User: An arginine on an exposed strand of the target, a DnaJ C-terminal domain-containing protein from an unclassified Desulfovibrio, lies between two strands of a 74-residue minibinder.

The target is: PAPGGTPGDLFLRVRYLPHAIFRVDGENLQCDVALAPWEAALGGTVEVPTLEGHVEMQIPAGSSSGRKFRLRGKGLGASGKRGDLLVRVMIKTPAQLSDEERELWQKLAEISAFKARA

The starting binder is: SVQYYRVPKDQQPTRFRQLFLLLGVEEIDATFHGKKYVVKYDLKKKKFRVEAAKEDEKSDATKELRAIVKKALQ

Predicted complex (target, then binder):
């Protein structure tokens, strides 16, 4: 490098990211995962996209929207030195309910002590 | 606007590859050796271009950056 210059440093900025799923934050990637209310409440395994395809991720019971999970090494960078993928939970409710589903939701509302807002 | 992020030397070809080939980015603003560039990739034609200021087009920094991008896309 030239005398007194910046030694080999490369700084990058992405003007437009056309990918619908991933957002870039330095070495890390971010995405959202949509969960049904029962998946979030009960926990379980869901598929999450990565640059190399889908992987399974465990969701703890009682997960709320906005909760983030870290998949280590699934971000940007060379093997062994990659950043992470941060997966944010987004709980989605059905737009429509069958009669049977409506009854179950009503029974849940009746018995639950949960308060979503104080 | 999106911030610039430093890319360590050992990560530079990989970062370009991931952005262009896996994430579908077409244009990247870059600062390299204190000089400004726009690095472009056309996925359909599989061709890249490093655009520099006129006074920098033949500089060693520009030649080095082109080599990094070429390596990324091999």
């Amino acid at each position: 490098p030239a005398p007194g210059g910046t030694p080999g440093d490369l700084f990058l900025r992405v003007r437009y990211l056309p990918h619908a799923i991933f957002r870039v934050d330095g070495e890390n990637l971010q995405c959202d995962v949509a969960l049904a209310p029962w998946e979030a409440a009960l926990g379980g395994t869901v598929e999450v996209p990565t640059l190399e395809g889908h992987v399974e991720m465990q969701i703890p019971a009682g997960s709320s929207s906005g909760r983030k999970f870290r998949l280590r090494g699934k971000g940007l960078g060379a093997s062994g030195k990659r950043g992470d993928l941060l997966v944010r939970v987004m709980i989605k409710t059905p737009a429509q309910l069958s009669d049977e589903e409506r009854e179950l939701w009503q029974k849940l509302a009746e018995i639950s002590a949960f308060k979503a807002r104080a | 606007s999106v911030q610039y992020y430093r890319v360590p030397k050992d990560q530079q070809p990989t970062r370009f590859r991931q952005l262009f080939l896996l994430l579908g980015v077409e244009e990247i603003d870059a600062t390299f050796h204190g000089k400004k560039y726009v690095v472009k990739y056309d996925l359909k034609k599989k061709k890249f271009r490093v655009e520099a200021a006129k006074e920098d087009e033949k500089s060693d920094a520009t030649k080095e950056l082109r080599a990094i991008v070429k390596k990324a896309l091999q």

How do they fit together?

Reply: That arginine is target R13. The binder's first two strands form backbone hydrogen bonds with the target strand carrying it, while the first helix covers target L10, L12, V14, L51 and L76. All structures and outcomes here are computed, and none is an experimental observation. Each step is compared with the parent sequence, the best design so far.

User: What do V2T in the first strand and H33Y in a loop do?

Reply: They are predicted to be helpful, and both enter the parent sequence. T2 still touches target R13. Y33 trades a hydrogen bond to target T6 for contact with P7, and binder R15 gains a salt bridge to target E27. Neither substitution can be credited alone.

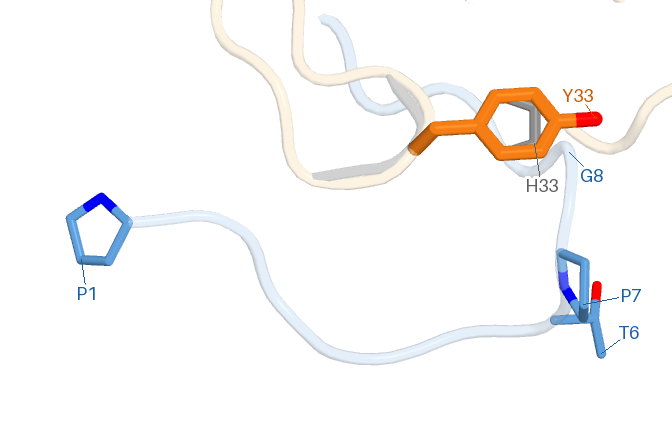
H33Y near target T6, P7 and G8, with the old side chain gray, the new one orange and target residues blue. The close-ups each come from a single predicted structure, whose polar contacts are dashed; some don't hold up in repeat predictions, and the text doesn't count them.

User: And Y4D, Q11E and D60P?

Reply: These come out ahead in the prediction and are kept. Y4 rested against target F11, L12 and R13, whereas D4 forms a salt bridge with R13, as binder D29 loses its own. That charge pairing may contribute. E11 settles against target A78, and position 60 stays off the interface.

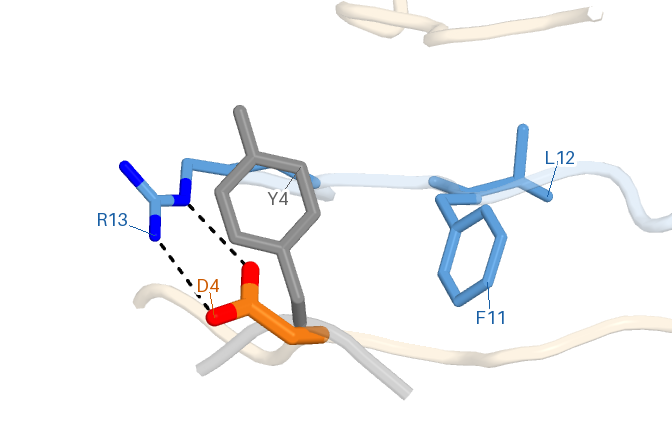
Y4D beside target F11, L12 and R13.

User: What about I28R and D29H in the second strand, with L65A?

Reply: The trio is predicted to be very harmful. No reliable binding arrangement emerges. I28 covered target L12 and V14, a greasy surface unlikely to welcome arginine, and D29 paired with target R15. L65 only grazed the target.

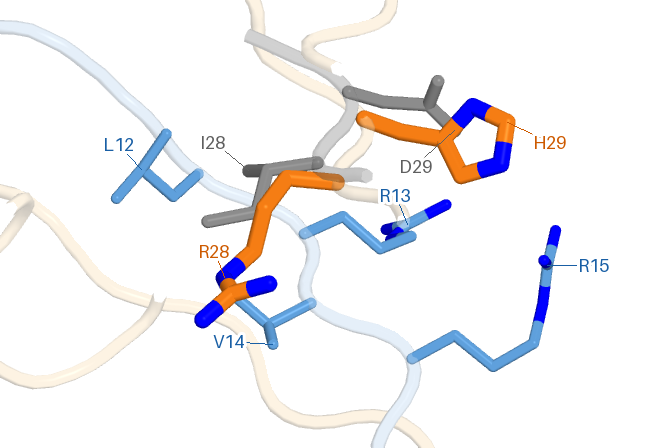
I28R and D29H near target L12, R13, V14 and R15.

User: How do D4Q, F16W and D29Y fare?

Reply: They fall far behind in the prediction. W16 touches target L10 and L12 just as F16 did. Removing both aspartates erases the salt bridges to target R13 and R15, and Y29's hydrogen bond to R15 may be a poor replacement.

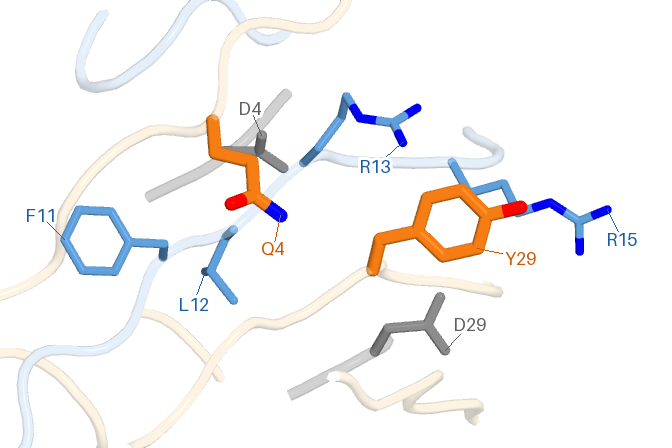
D4Q and D29Y beside target F11, R13 and R15.

User: Suppose L23I, in the first helix, is paired with D29V?

Reply: That is predicted to be harmful. I23 keeps target L51 but exchanges F22 and L76 for Y16 and H19. V29 retains the backbone bond to target R13, yet has no charge to offer R15. Either change could matter.

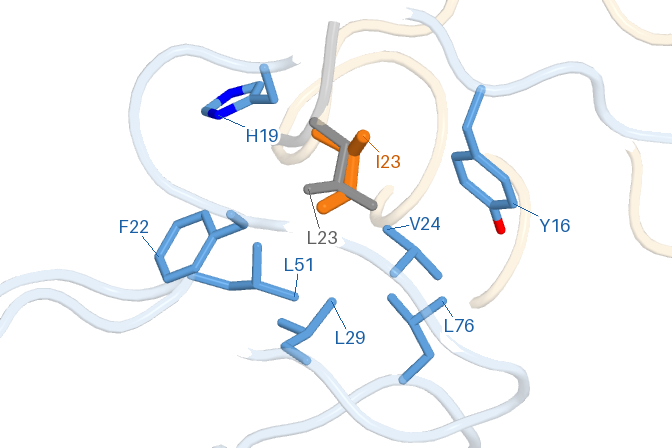
L23I among target Y16, F22, L51 and L76.

User: What happens with D4E, Q12F and L23W?

Reply: The design comes out far behind in the prediction. E4, though still acidic, makes no salt bridge to target R13. F12 cannot donate Q12's hydrogen bond to target G8. The bulky W23 leaves target L51 and L76, reaching toward V24 and L29.

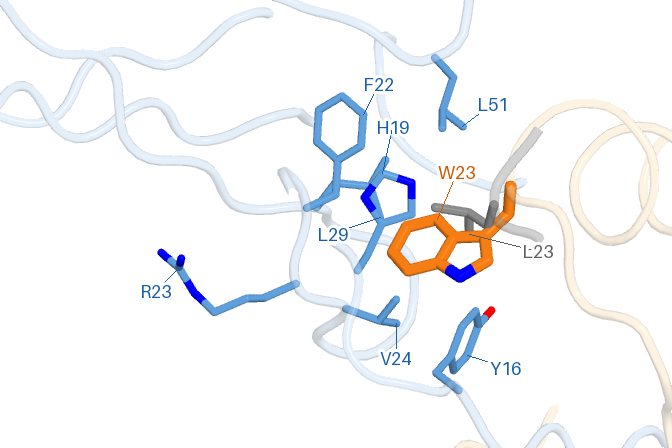
L23W among target F22, V24, L29 and L51.

User: And F32W with Y33R?

Reply: These are predicted to be harmless, but bring no clear gain, so the parent sequence stays. W32 covers target G8, D9 and L10 like the phenylalanine, while R33 only brushes G8. This edge seems fairly tolerant.

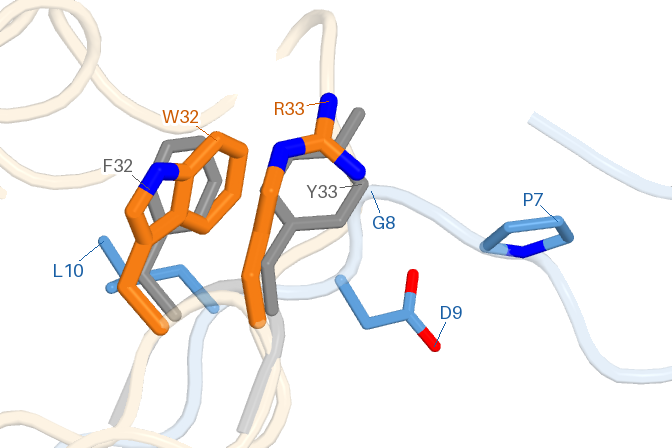
F32W and Y33R beside target G8, D9 and L10.

User: What about A30Y and Y33Q?

Reply: A very harmful effect is predicted. The complex has no dependable pose. A30 sat just within reach of target L10, F11 and L12, so tyrosine may crowd the paired strands, although Q33, replacing a ring that touched target G8, could share the blame.

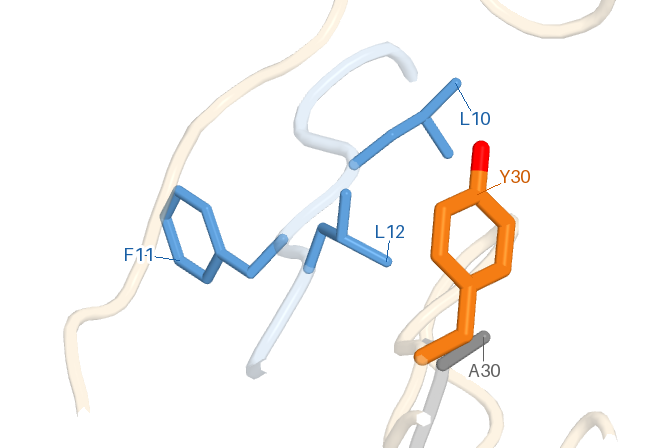
A30Y near target L10, F11 and L12.

User: How does D4W with L23S do?

Reply: It lands far behind in the prediction. W4 lies across target F11, L12 and R13 without the salt bridge. Small, polar S23 leaves the hydrophobic patch of target F22, L51 and L76, and binder S1 and Q3 lose their backbone pairing.

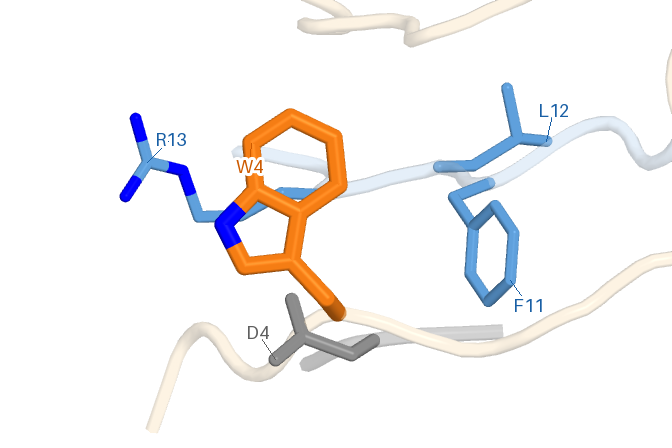
D4W beside target F11, L12 and R13.

User: And S1N with Q3R, at the N-terminus?

Reply: Together they are predicted to be very harmful. Both keep their strand pairing. R3 gains a salt bridge to target D25 but loses Q3's hydrogen bonds to the V24 and G26 backbone, while N1 picks up V24. These contacts do not readily explain so large a drop.

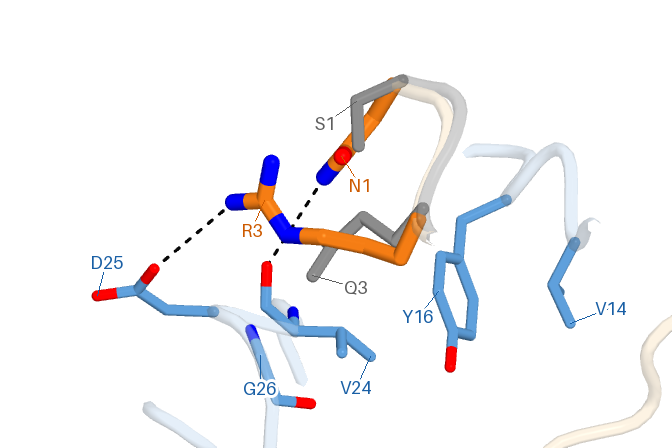
S1N and Q3R near target Y16, V24, D25 and G26.

User: What do Y5H, T14Y and D29Y do?

Reply: In the prediction they come out far behind. Y5 touched target V14, Y16, G26 and E27, and hydrogen-bonded to Y16. Of those, the smaller H5 reaches only G26. Y14 adds contact with target A78, but Y29 gives up the salt bridge to target R15.

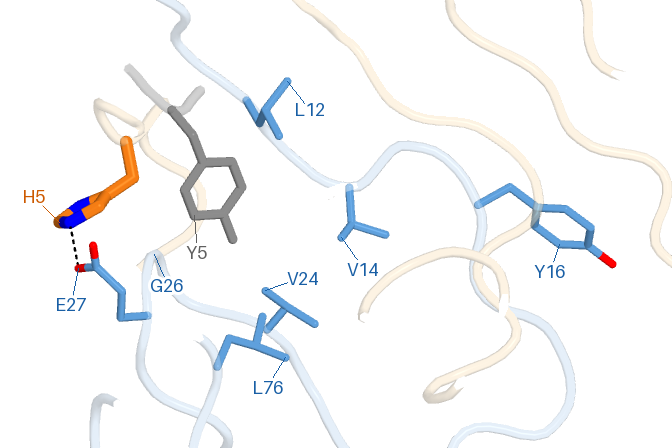
Y5H near target V14, Y16, G26 and E27.

User: What about S1G, R6Q and E26V?

Reply: They are predicted to be harmful. G1 keeps the backbone bond to target Y16, and position 26 makes no lasting contact either way. Q6 reduces the salt bridge with target D9 to a hydrogen bond, a plausible cost.

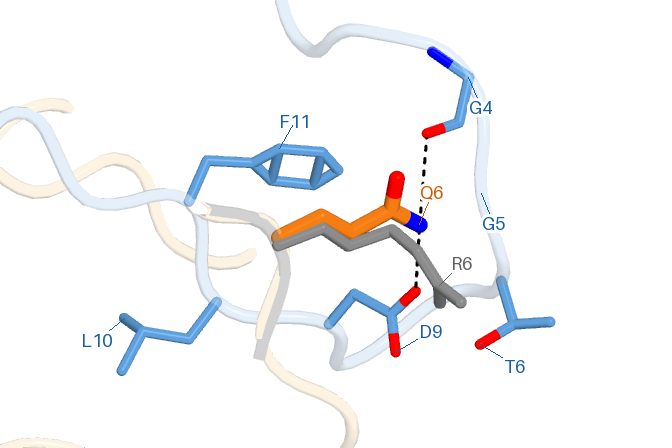
R6Q beside target D9 and F11.

User: And R6N with L23I?

Reply: This pair comes out behind in the prediction. N6 touches target D9 and F11 but lacks the charge pairing. I23 again swaps target F22 for Y16, perhaps because its branching suits the patch less well.

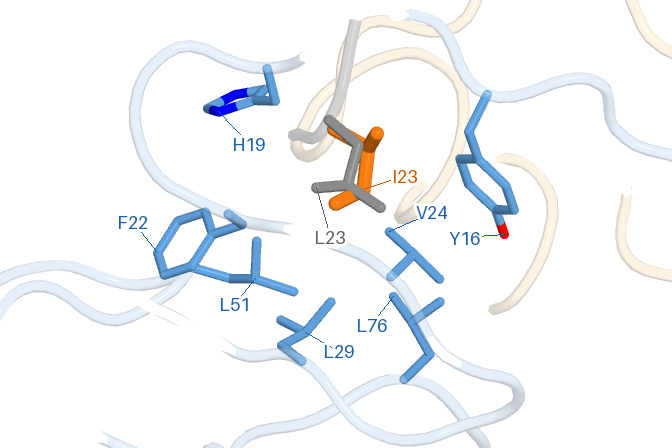
L23I among target Y16, F22, L51 and L76.

User: How do Q3L, R6F and I28Y fare?

Reply: They are predicted to be very harmful. The binder finds no convincing placement. Leucine cannot make Q3's side-chain hydrogen bonds, phenylalanine has no charge for target D9, and tyrosine may be too large against target L12 and V14.

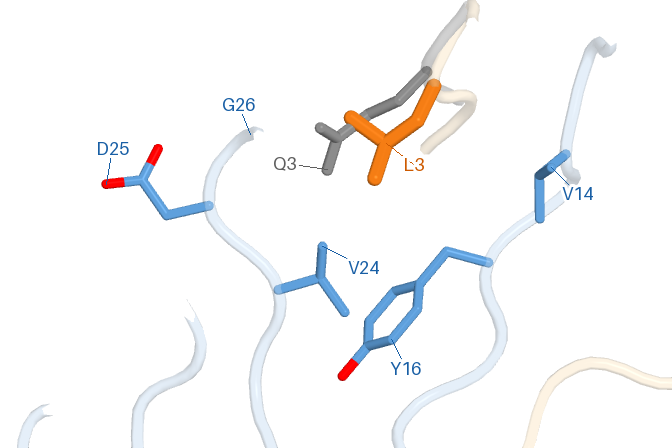
Q3L near target Y16, V24, D25 and G26.

User: What happens with V7A and R15V?

Reply: The prediction puts them far behind. A7 keeps its backbone bond to target L10 but no longer reaches L12. Binder V15 touches L12 instead, giving up the salt bridge to target E27. The shorter side chains may leave this area underfilled.

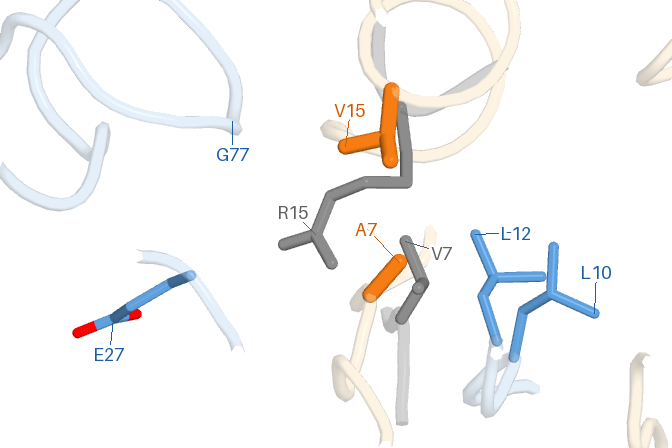
V7A and R15V near target L10, L12 and E27.

User: And L22V with E26F?

Reply: They are predicted to be harmless, roughly level with the parent sequence, which is retained. V22 still meets target L51 and adds a backbone bond to H19. F26 gains contact with target L17, without evident benefit.

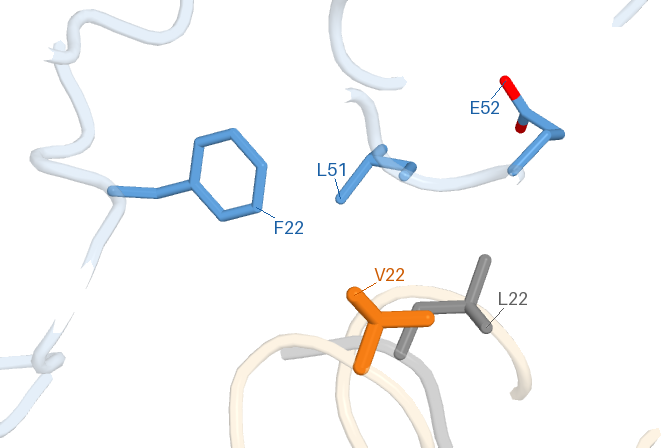
L22V near target F22, L51 and E52.

User: What about R15F and A72G?

Reply: They come out ahead in the prediction and are carried forward. Binder F15 gives up the salt bridge to target E27 but nestles among L12, E27, L76 and G77, and binder Y5 now reaches L12 and L76 too. Position 72 is off the interface, so the ring is the likelier cause, filling space that valine presumably could not.

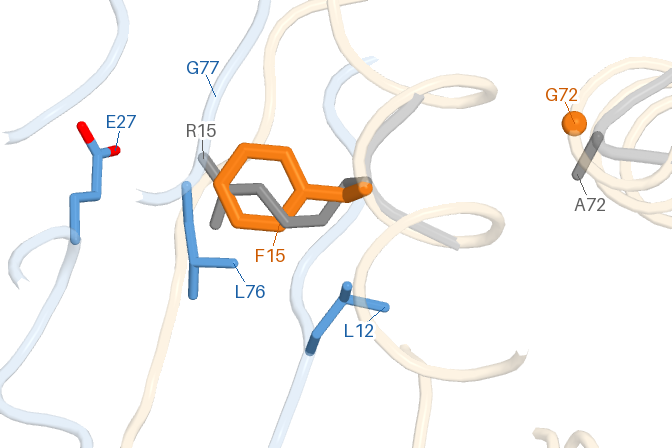
R15F and A72G, with target L12, E27, L76 and G77.

User: Which design is best overall?

Reply: The one carrying V2T, Y4D, Q11E, R15F, H33Y, D60P and A72G, which comes out far ahead of the start with a confidently predicted interface.

Its sequence is: STQDYRVPKDEQPTFFRQLFLLLGVEEIDATFYGKKYVVKYDLKKKKFRVEAAKEDEKSPATKELRAIVKKGLQ

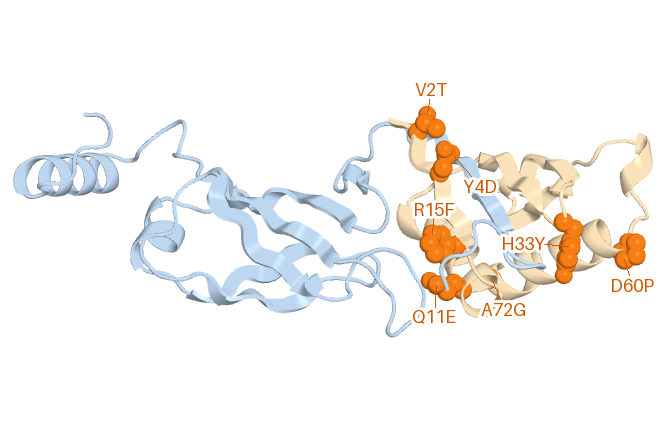
The final complex, with the target pale blue, the binder pale orange and side chains differing from the start as orange spheres.

User: So what does this target want from a binder?

Reply: The predictions favor backbone pairing along the target's exposed strand, flanked by matching charges: binder D4 for target R13, D29 for target R15, and R6 for target D9. They also favor hydrophobic cover from binder V7, F15, F16 and I28 around target L12, with L23 against target F22, L51 and L76. Binder Q3 and Y5 suit the region around target Y16 and G26, where polar groups find hydrogen bonds.

Because substitutions come in groups, these preferences are inferences. Binder positions 22, 26, 32 and 33 appear to allow some variation. The predictions argue against removing those strand charges, shrinking Y5 or V7, replacing L23, or putting bulky residues at 28 and 30.